# Side-chain changes in a minibinder against bacterial thioredoxin

A methionine stands on the helix just beyond the active-site cysteines of bacterial thioredoxin, the target of this design. With a nearby glycine and proline and a neighbouring loop, it forms a largely nonpolar site facing helices 2 and 3 of the minibinder. Nothing here has been assayed: all structures and effects on binding are a model's predictions.

Target sequence: MANQDDSQPIDISDETFEAEVLESTKPVVVDFWAPWCGPCRMIAPALKELAQEYEGRLRVAKLNTDENQEVAMQYGIMGIPTMIFFHDGEEVDRIVGALPKPALKSRFDSVLNQFEETGASA

Starting binder: QRRFFMSARRRRLYERYREMYRHMRENGVSPEALEVFEHYGEFFDDPDIDLDLLDEALLQFVAEAFGLDPSDFESFEELFDYLMQ

Predicted complex (target, then binder):
Amino acid sequence: MANQDDSQPIDISDETFEAEVLESTKPVVVDFWAPWCGPCRMIAPALKELAQEYEGRLRVAKLNTDENQEVAMQYGIMGIPTMIFFHDGEEVDRIVGALPKPALKSRFDSVLNQFEETGASA
Amino acid sequence: QRRFFMSARRRRLYERYREMYRHMRENGVSPEALEVFEHYGEFFDDPDIDLDLLDEALLQFVAEAFGLDPSDFESFEELFDYLMQ
């Protein structure tokens, strides 16, 4: 079940954020977006591709800020798109603004490399 | 041999992007913002990129870098004309 869900970005909400993001055993990138946001829509295909490419290693989640305002307020989202990387329930990196796929991929790799080097129980 | 046909609109938008990057460097935009904006050139390597959305992304980024409200402009081309006059 989880592997099929991880091959595409998952839609999350204020109600599912804790379970799908903070309690995840894998790193999660959360894309804070809204339907009216052109740059958000522009990077969506890249995020869909990256979700497929990183299946099993990193989860891509999308949170619509028009419908879900509590998490956005909690993490101080001041502009969209904003992508926040989480590992073990903690924010470990954030990207403010749109980035093209190669730059997004580089940030994904940077986050994964940090945790693979240190090991989960070190 | 050319990889793919570039529309006149894509070429014009790319030229404006390059000119704006140079303008931002010359006018003291932060190194952090310049680094992010430099990556925007990579969007032009995607033959399927939606040029309306790319224009909107350029508008949003550049307006904010100069402390302007992106909603005051209909397009990046308009913002470009405003800043470069």
């Amino acid at each position: 079940m989880a592997n099929q869900d991880d091959s595409q970005p998952i839609d999350i909400s204020d109600e599912t954020f804790e379970a799908e993001v903070l309690e995840s055993t894998k790193p999660v990138v959360v894309d804070f977006w809204a339907p009216w946001c052109g740059p958000c829509r522009m990077i969506a295909p890249a995020l869909k591709e990256l979700a497929q490419e990183y299946e099993g290693r990193l989860r891509v989640a999308k949170l619509n800020t028009d419908e879900n305002q509590e998490v956005a307020m909690q993490y101080g989202i001041m502009g969209i798109p904003t992508m926040i990387f989480f590992h073990d329930g903690e924010e470990v990196d954030r990207i403010v603004g749109a980035l093209p796929k190669p730059a997004l991929k580089s940030r994904f790799d940077s986050v994964l490399n940090q945790f693979e080097e240190t090991g989960a129980s070190a | 041999q050319r990889r793919f046909f570039m529309s006149a609109r894509r070429r014009r938008l790319y030229e404006r992007y390059r000119e704006m990057y140079r303008h931002m460097r010359e006018n003291g935009v932060s190194p952090e913002a310049l680094e992010v904006f430099e990556h925007y050139g990579e969007f032009f390597d995607d033959p399927d990129i939606d040029l309306d959305l790319l224009d909107e992304a350029l508008l949003q980024f550049v307006a904010e870098a100069f402390g302007l409200d992106p909603s005051d402009f209909e397009s990046f081309e308009e913002l470009f004309d405003y800043l470069m006059q």

Initially, binder F43, I49, L53 and L54 surround that methionine, M42. Binder Y40, E56 and Q60 hydrogen-bond to the target backbone at A98, G38 and I80, respectively. Each step mutates the baseline, meaning the best binder design so far.

## 1. L to A at position 53

With L to A at position 53, in helix 3, the design is far more likely to bind, by the model, and becomes the baseline. Leucine lies against target G38 and M42; alanine keeps both and adds P39. The binder shifts, bringing its V36, H39 and Y40 against target A103, P102 and L99, while losing some contacts, including the hydrogen bond from its E56. A smaller side chain plausibly lets the helices settle better.

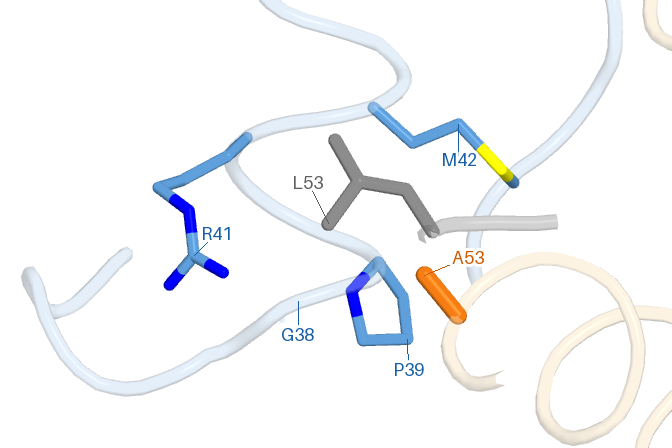
L to A at position 53 near target G38, P39, R41 and M42, with the old side chain gray, the new one orange and target residues blue. These views use one predicted model apiece and draw its polar contacts as dashes; some don't hold up in repeat predictions, and the text doesn't count them.

## 2. E to Q at position 64

E to Q at position 64, further along helix 3, makes predicted binding less likely and is not kept. Glutamate has no stable partner on the target, and glutamine only grazes target V96. These contacts do not explain the decline.

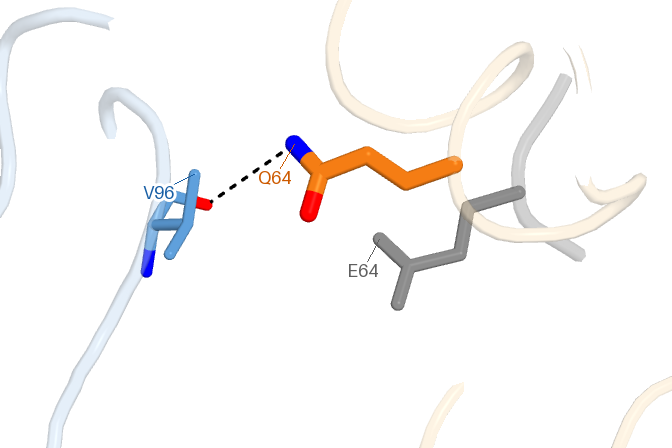
E to Q at position 64, beside target V96.

## 3. E to Q at position 42

By the model, E to Q at position 42, in helix 2, leaves the design far less likely to bind. Both side chains rest on target P102, so packing offers no explanation. The lost negative charge may matter to the target or to the binder's own fold.

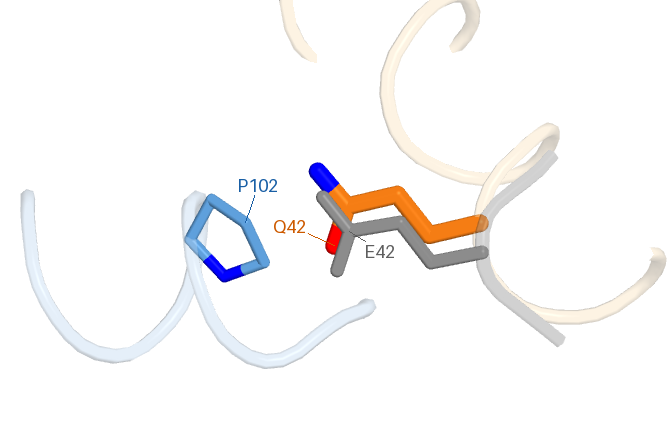
E to Q at position 42, beside target P102.

## 4. F to Y at position 43 and A to M at position 57

Combining F to Y at position 43 in helix 2 with A to M at position 57 in helix 3 lowers the modelled likelihood of binding. Tyrosine retains target M42 and P100 but loses L99, while methionine fills out alanine's faint contacts with target M42 and A98 and adds P39. Binder Y40 and E42 also part from target L99 and P102. Either the hydroxyl or the added bulk could be displacing helix 2.

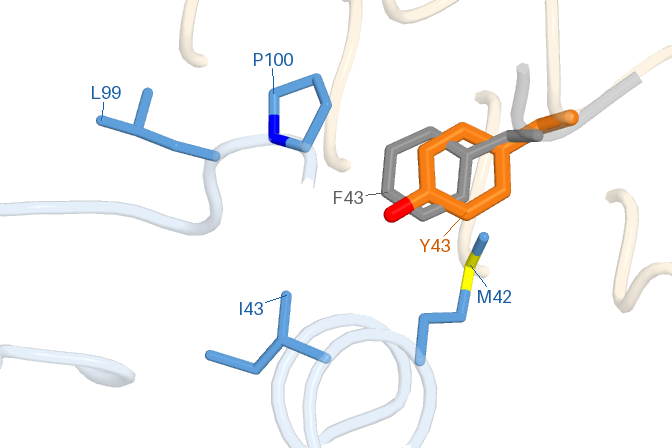
F to Y at position 43, with target M42, I43, L99 and P100.

## 5. H to S at position 39 and F to W at position 43

The model finds binding less likely after H to S at position 39 and F to W at position 43, both in helix 2. Serine keeps target P100 but no longer reaches P102. Tryptophan adds target I43 and A98 to phenylalanine's partners, while binder Y40 loses target L99. The larger ring covers more surface, but its effect cannot be separated from the serine's.

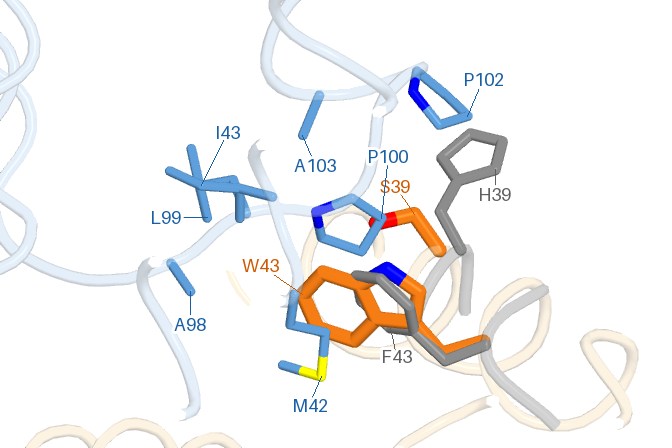
H to S at position 39 and F to W at position 43, with target M42, I43, A98, L99, P100 and P102.

## 6. Y to E at position 40

Y to E at position 40, in helix 2, gives a design far less likely to bind, by the model. Tyrosine hydrogen-bonds to the backbone of target A98 and leans on L99 and P100; the glutamate variant cannot be placed reliably. A charge probably suits this nonpolar patch much less than a ring does.

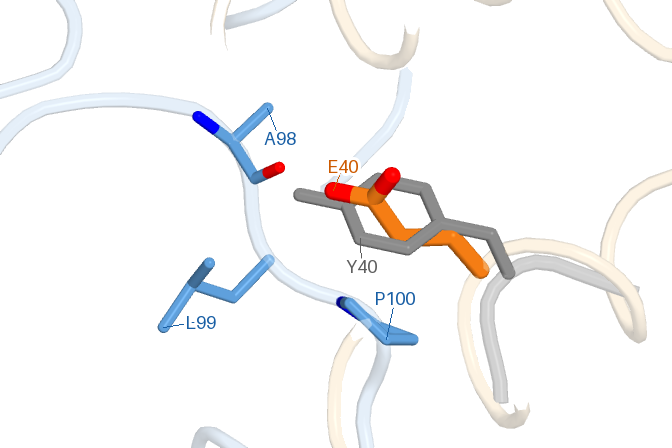
Y to E at position 40, overlaid on the baseline pose near target A98, L99 and P100.

## 7. Y to F at position 40 and E to Q at position 64

Together, Y to F at position 40 and E to Q at position 64 make the design more likely to bind, by the model, and both join A53 in the baseline. Phenylalanine gives up the hydrogen bond to target A98 but stays against L99 and P100. Glutamine now hydrogen-bonds to the backbone of target V96.

This design differs from the unfavourable one in step 2 only by the missing hydroxyl, so phenylalanine is preferred when Q64 is present. Releasing one backbone bond may allow the other to form, though F40 is never tried without Q64.

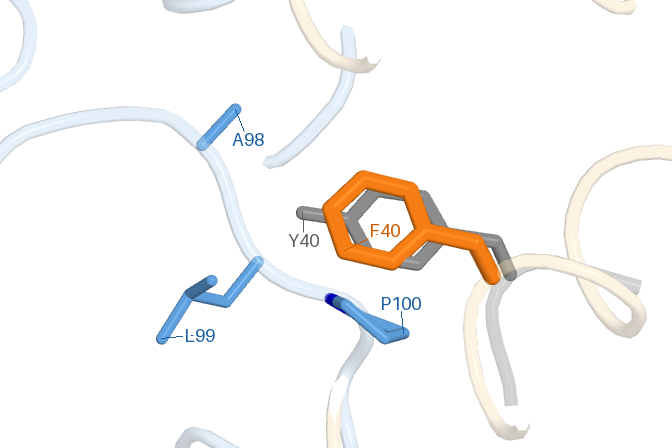
Y to F at position 40, with target A98, L99 and P100.

## 8. F to I at position 61

Predicted binding becomes far less likely with F to I at position 61, in helix 3. The ring presses against target L99, which isoleucine scarcely reaches. Both are hydrophobic, so length and shape appear to matter here.

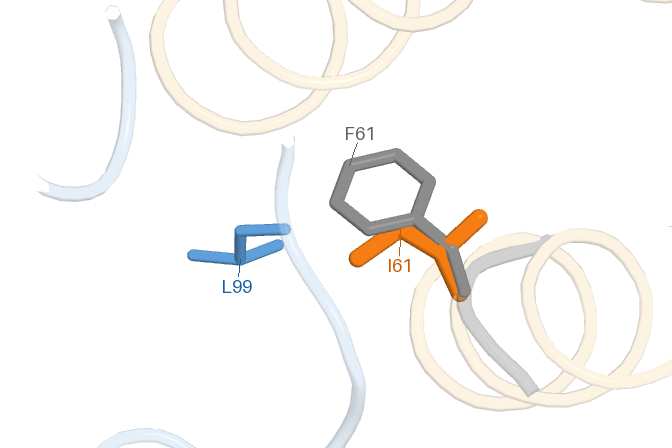
F to I at position 61, beside target L99.

## 9. A to F at position 53

After A to F at position 53, the model rates the design far less likely to bind. The ring keeps target G38 and M42 but exchanges P39 for R41. It is probably too large for the space that alanine's methyl group occupies.

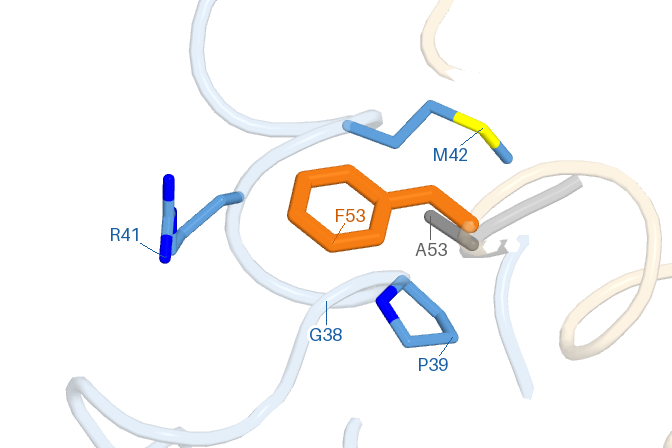
A to F at position 53, with target G38, P39, R41 and M42.

## 10. A to L at position 53

A to L at position 53 restores the starting residue and makes binding far less likely, by the model. Alanine's fit against target G38, P39 and M42 gives way to an uncertain binding arrangement. This agrees with step 1 and again suggests crowding.

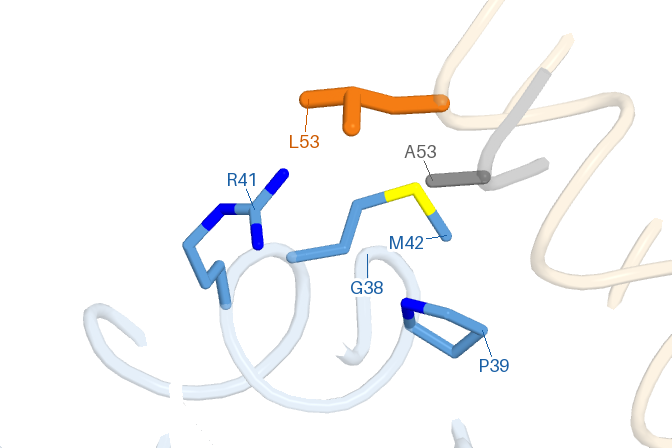
A to L at position 53, with target G38, P39, R41 and M42.

## 11. F to N at position 43 and E to M at position 56

A design carrying F to N at position 43 and, in helix 3, E to M at position 56 is predicted to be far less likely to bind. Asparagine loses target M42 and L99 and only brushes P100, and binder F40 also leaves L99. Methionine meets target P39 as glutamate does. Binder A57 gains target M42, and binder Q60 hydrogen-bonds to the target backbone at I80 and A98, but these gains seem unable to offset the lost ring, the lost charge, or both.

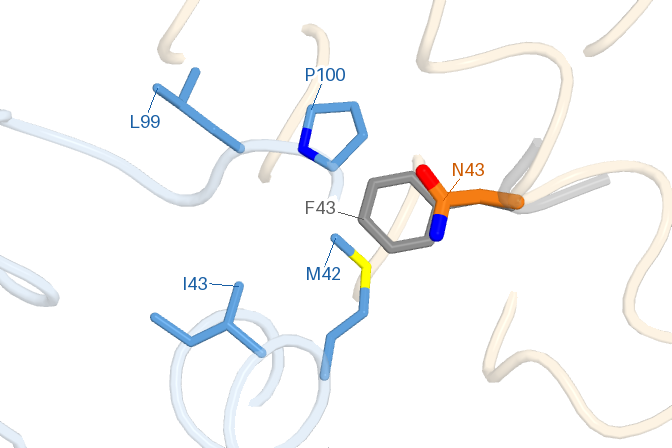
F to N at position 43, with target M42, I43, L99 and P100.

## 12. N to Q at position 27 and F to Y at position 61

N to Q at position 27 with F to Y at position 61 leaves the design about as likely to bind, by the model, and the baseline stands. Position 27, in helix 1, makes no lasting target contact with either residue. Tyrosine preserves the contact with target L99, which, alongside step 8, suggests that the ring is the useful feature at position 61.

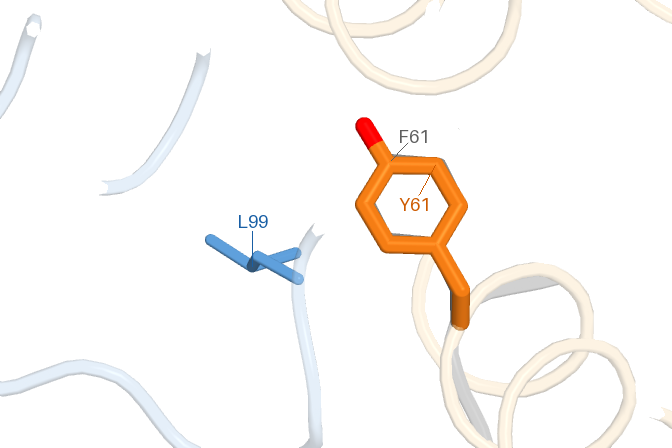
F to Y at position 61, beside target L99.

## 13. F to G at position 43 and A to L at position 53

Pairing F to G at position 43 with A to L at position 53 makes modelled binding far less likely. Both baseline residues touch target M42, whereas the variant has no dependable placement. Glycine removes the ring and may loosen helix 2, but leucine alone causes a large decline in step 10, so glycine's share is unknown.

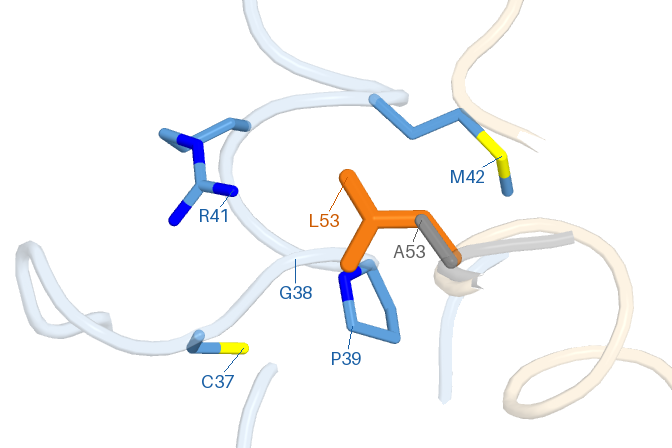
A to L at position 53, overlaid on the baseline pose near target C37, G38, P39, R41 and M42.

## 14. A to I at position 53

By the model, the design is far less likely to bind with A to I at position 53. Isoleucine touches target G38, P39 and M42, just as alanine does. Elsewhere, binder V36 and A57 gain target L99 and P39, but binder L54 loses target M42 and binder Q64 loses its hydrogen bond. The branched side chain seems to fit only by disturbing the rest of the interface.

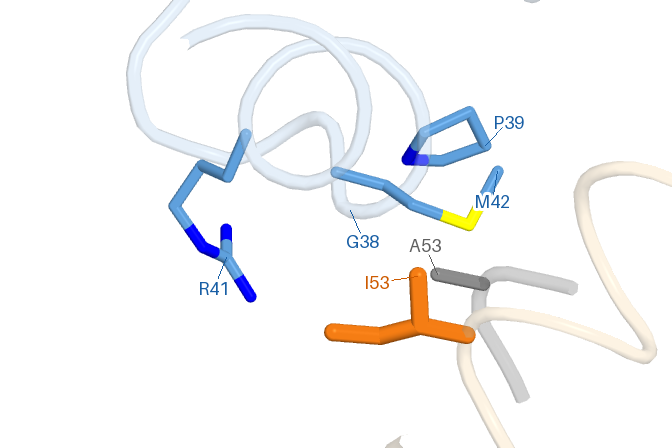
A to I at position 53, with target G38, P39, R41 and M42.

## 15. F to Y at position 40 and G to A at position 41

F to Y at position 40 and G to A at position 41, neighbours in helix 2, render predicted binding far less likely. Tyrosine recovers the hydrogen bond to target A98 and keeps L99 but loses P100. Neither residue at position 41 engages the target steadily. The result fits the preference in step 7, although alanine could also alter the binder's internal packing.

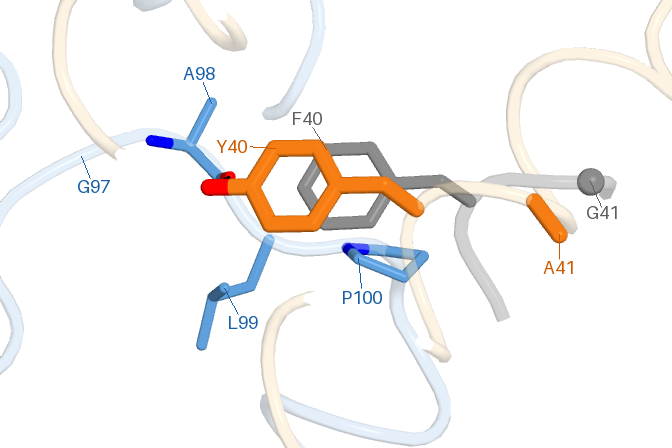
F to Y at position 40 and G to A at position 41, with target G97, A98, L99 and P100.

## 16. F to R at position 43 and E to Y at position 56

The model judges binding far less likely with F to R at position 43 and E to Y at position 56. In the baseline these positions cover target M42, L99, P100 and P39; the variant yields no trustworthy complex. Placing a charge on a nonpolar patch is a plausible cause, but the tyrosine may contribute.

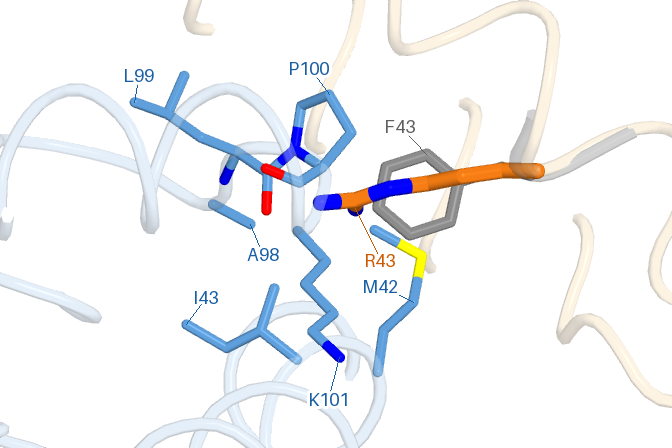
F to R at position 43, overlaid on the baseline pose near target M42, I43, A98, L99, P100 and K101.

## 17. F to P at position 5 and V to T at position 36

With F to P at position 5 and V to T at position 36, the predicted likelihood of binding is essentially unchanged, and neither mutation is kept. Position 5 lies in a loop with no steady hold on the target either way. In helix 2, valine's contact with target A103 becomes threonine's light touch on L99, P100 and A103, suggesting some tolerance for a polar residue of similar size.

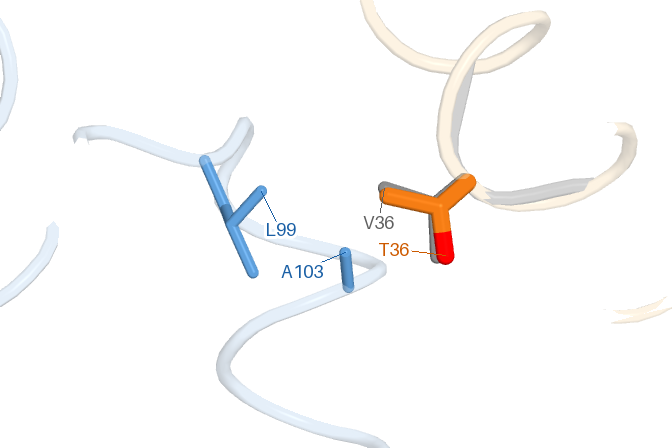
V to T at position 36, with target L99 and A103.

## The resulting design

The best design is that of step 7, carrying Y to F at position 40, L to A at position 53 and E to Q at position 64. By the model, it is far more likely to bind than the starting design, and its interface is predicted with confidence.

Final binder: QRRFFMSARRRRLYERYREMYRHMRENGVSPEALEVFEHFGEFFDDPDIDLDALDEALLQFVAQAFGLDPSDFESFEELFDYLMQ

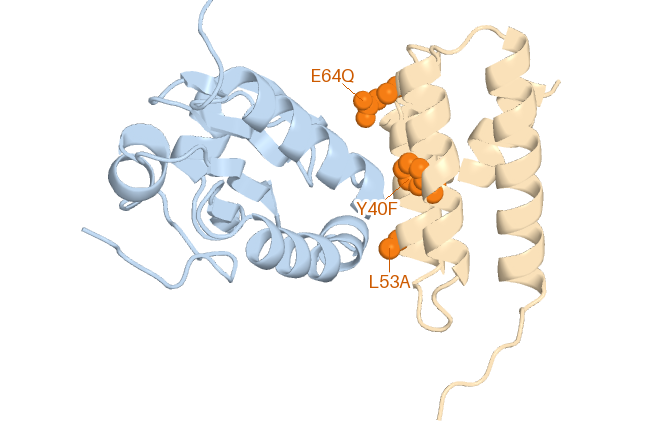
The final complex, with the target pale blue, the binder pale orange and side chains that differ from the start as orange spheres.

## What this target wants from a binder

The predictions favour a small side chain at binder position 53, against target G38, P39 and M42, with binder I49 and L54 also enclosing the methionine. They favour aromatic rings around target L99: phenylalanine at positions 40 and 43, where it also covers target P100, and phenylalanine or tyrosine at 61. The case for F43 is less direct, because every replacement comes with a second mutation.

Around this core, binder H39 and E42 meet target P102, binder D50 forms a salt bridge with target R41, and binder Q64 hydrogen-bonds to the backbone of target V96. Q64 is favoured only in combination with F40.

The predictions argue against bulk at position 53, glutamate at 40, isoleucine at 61 and replacing the glutamate at 42 with glutamine. They favour preserving the close nonpolar fit over gaining contacts or hydrogen bonds at its expense.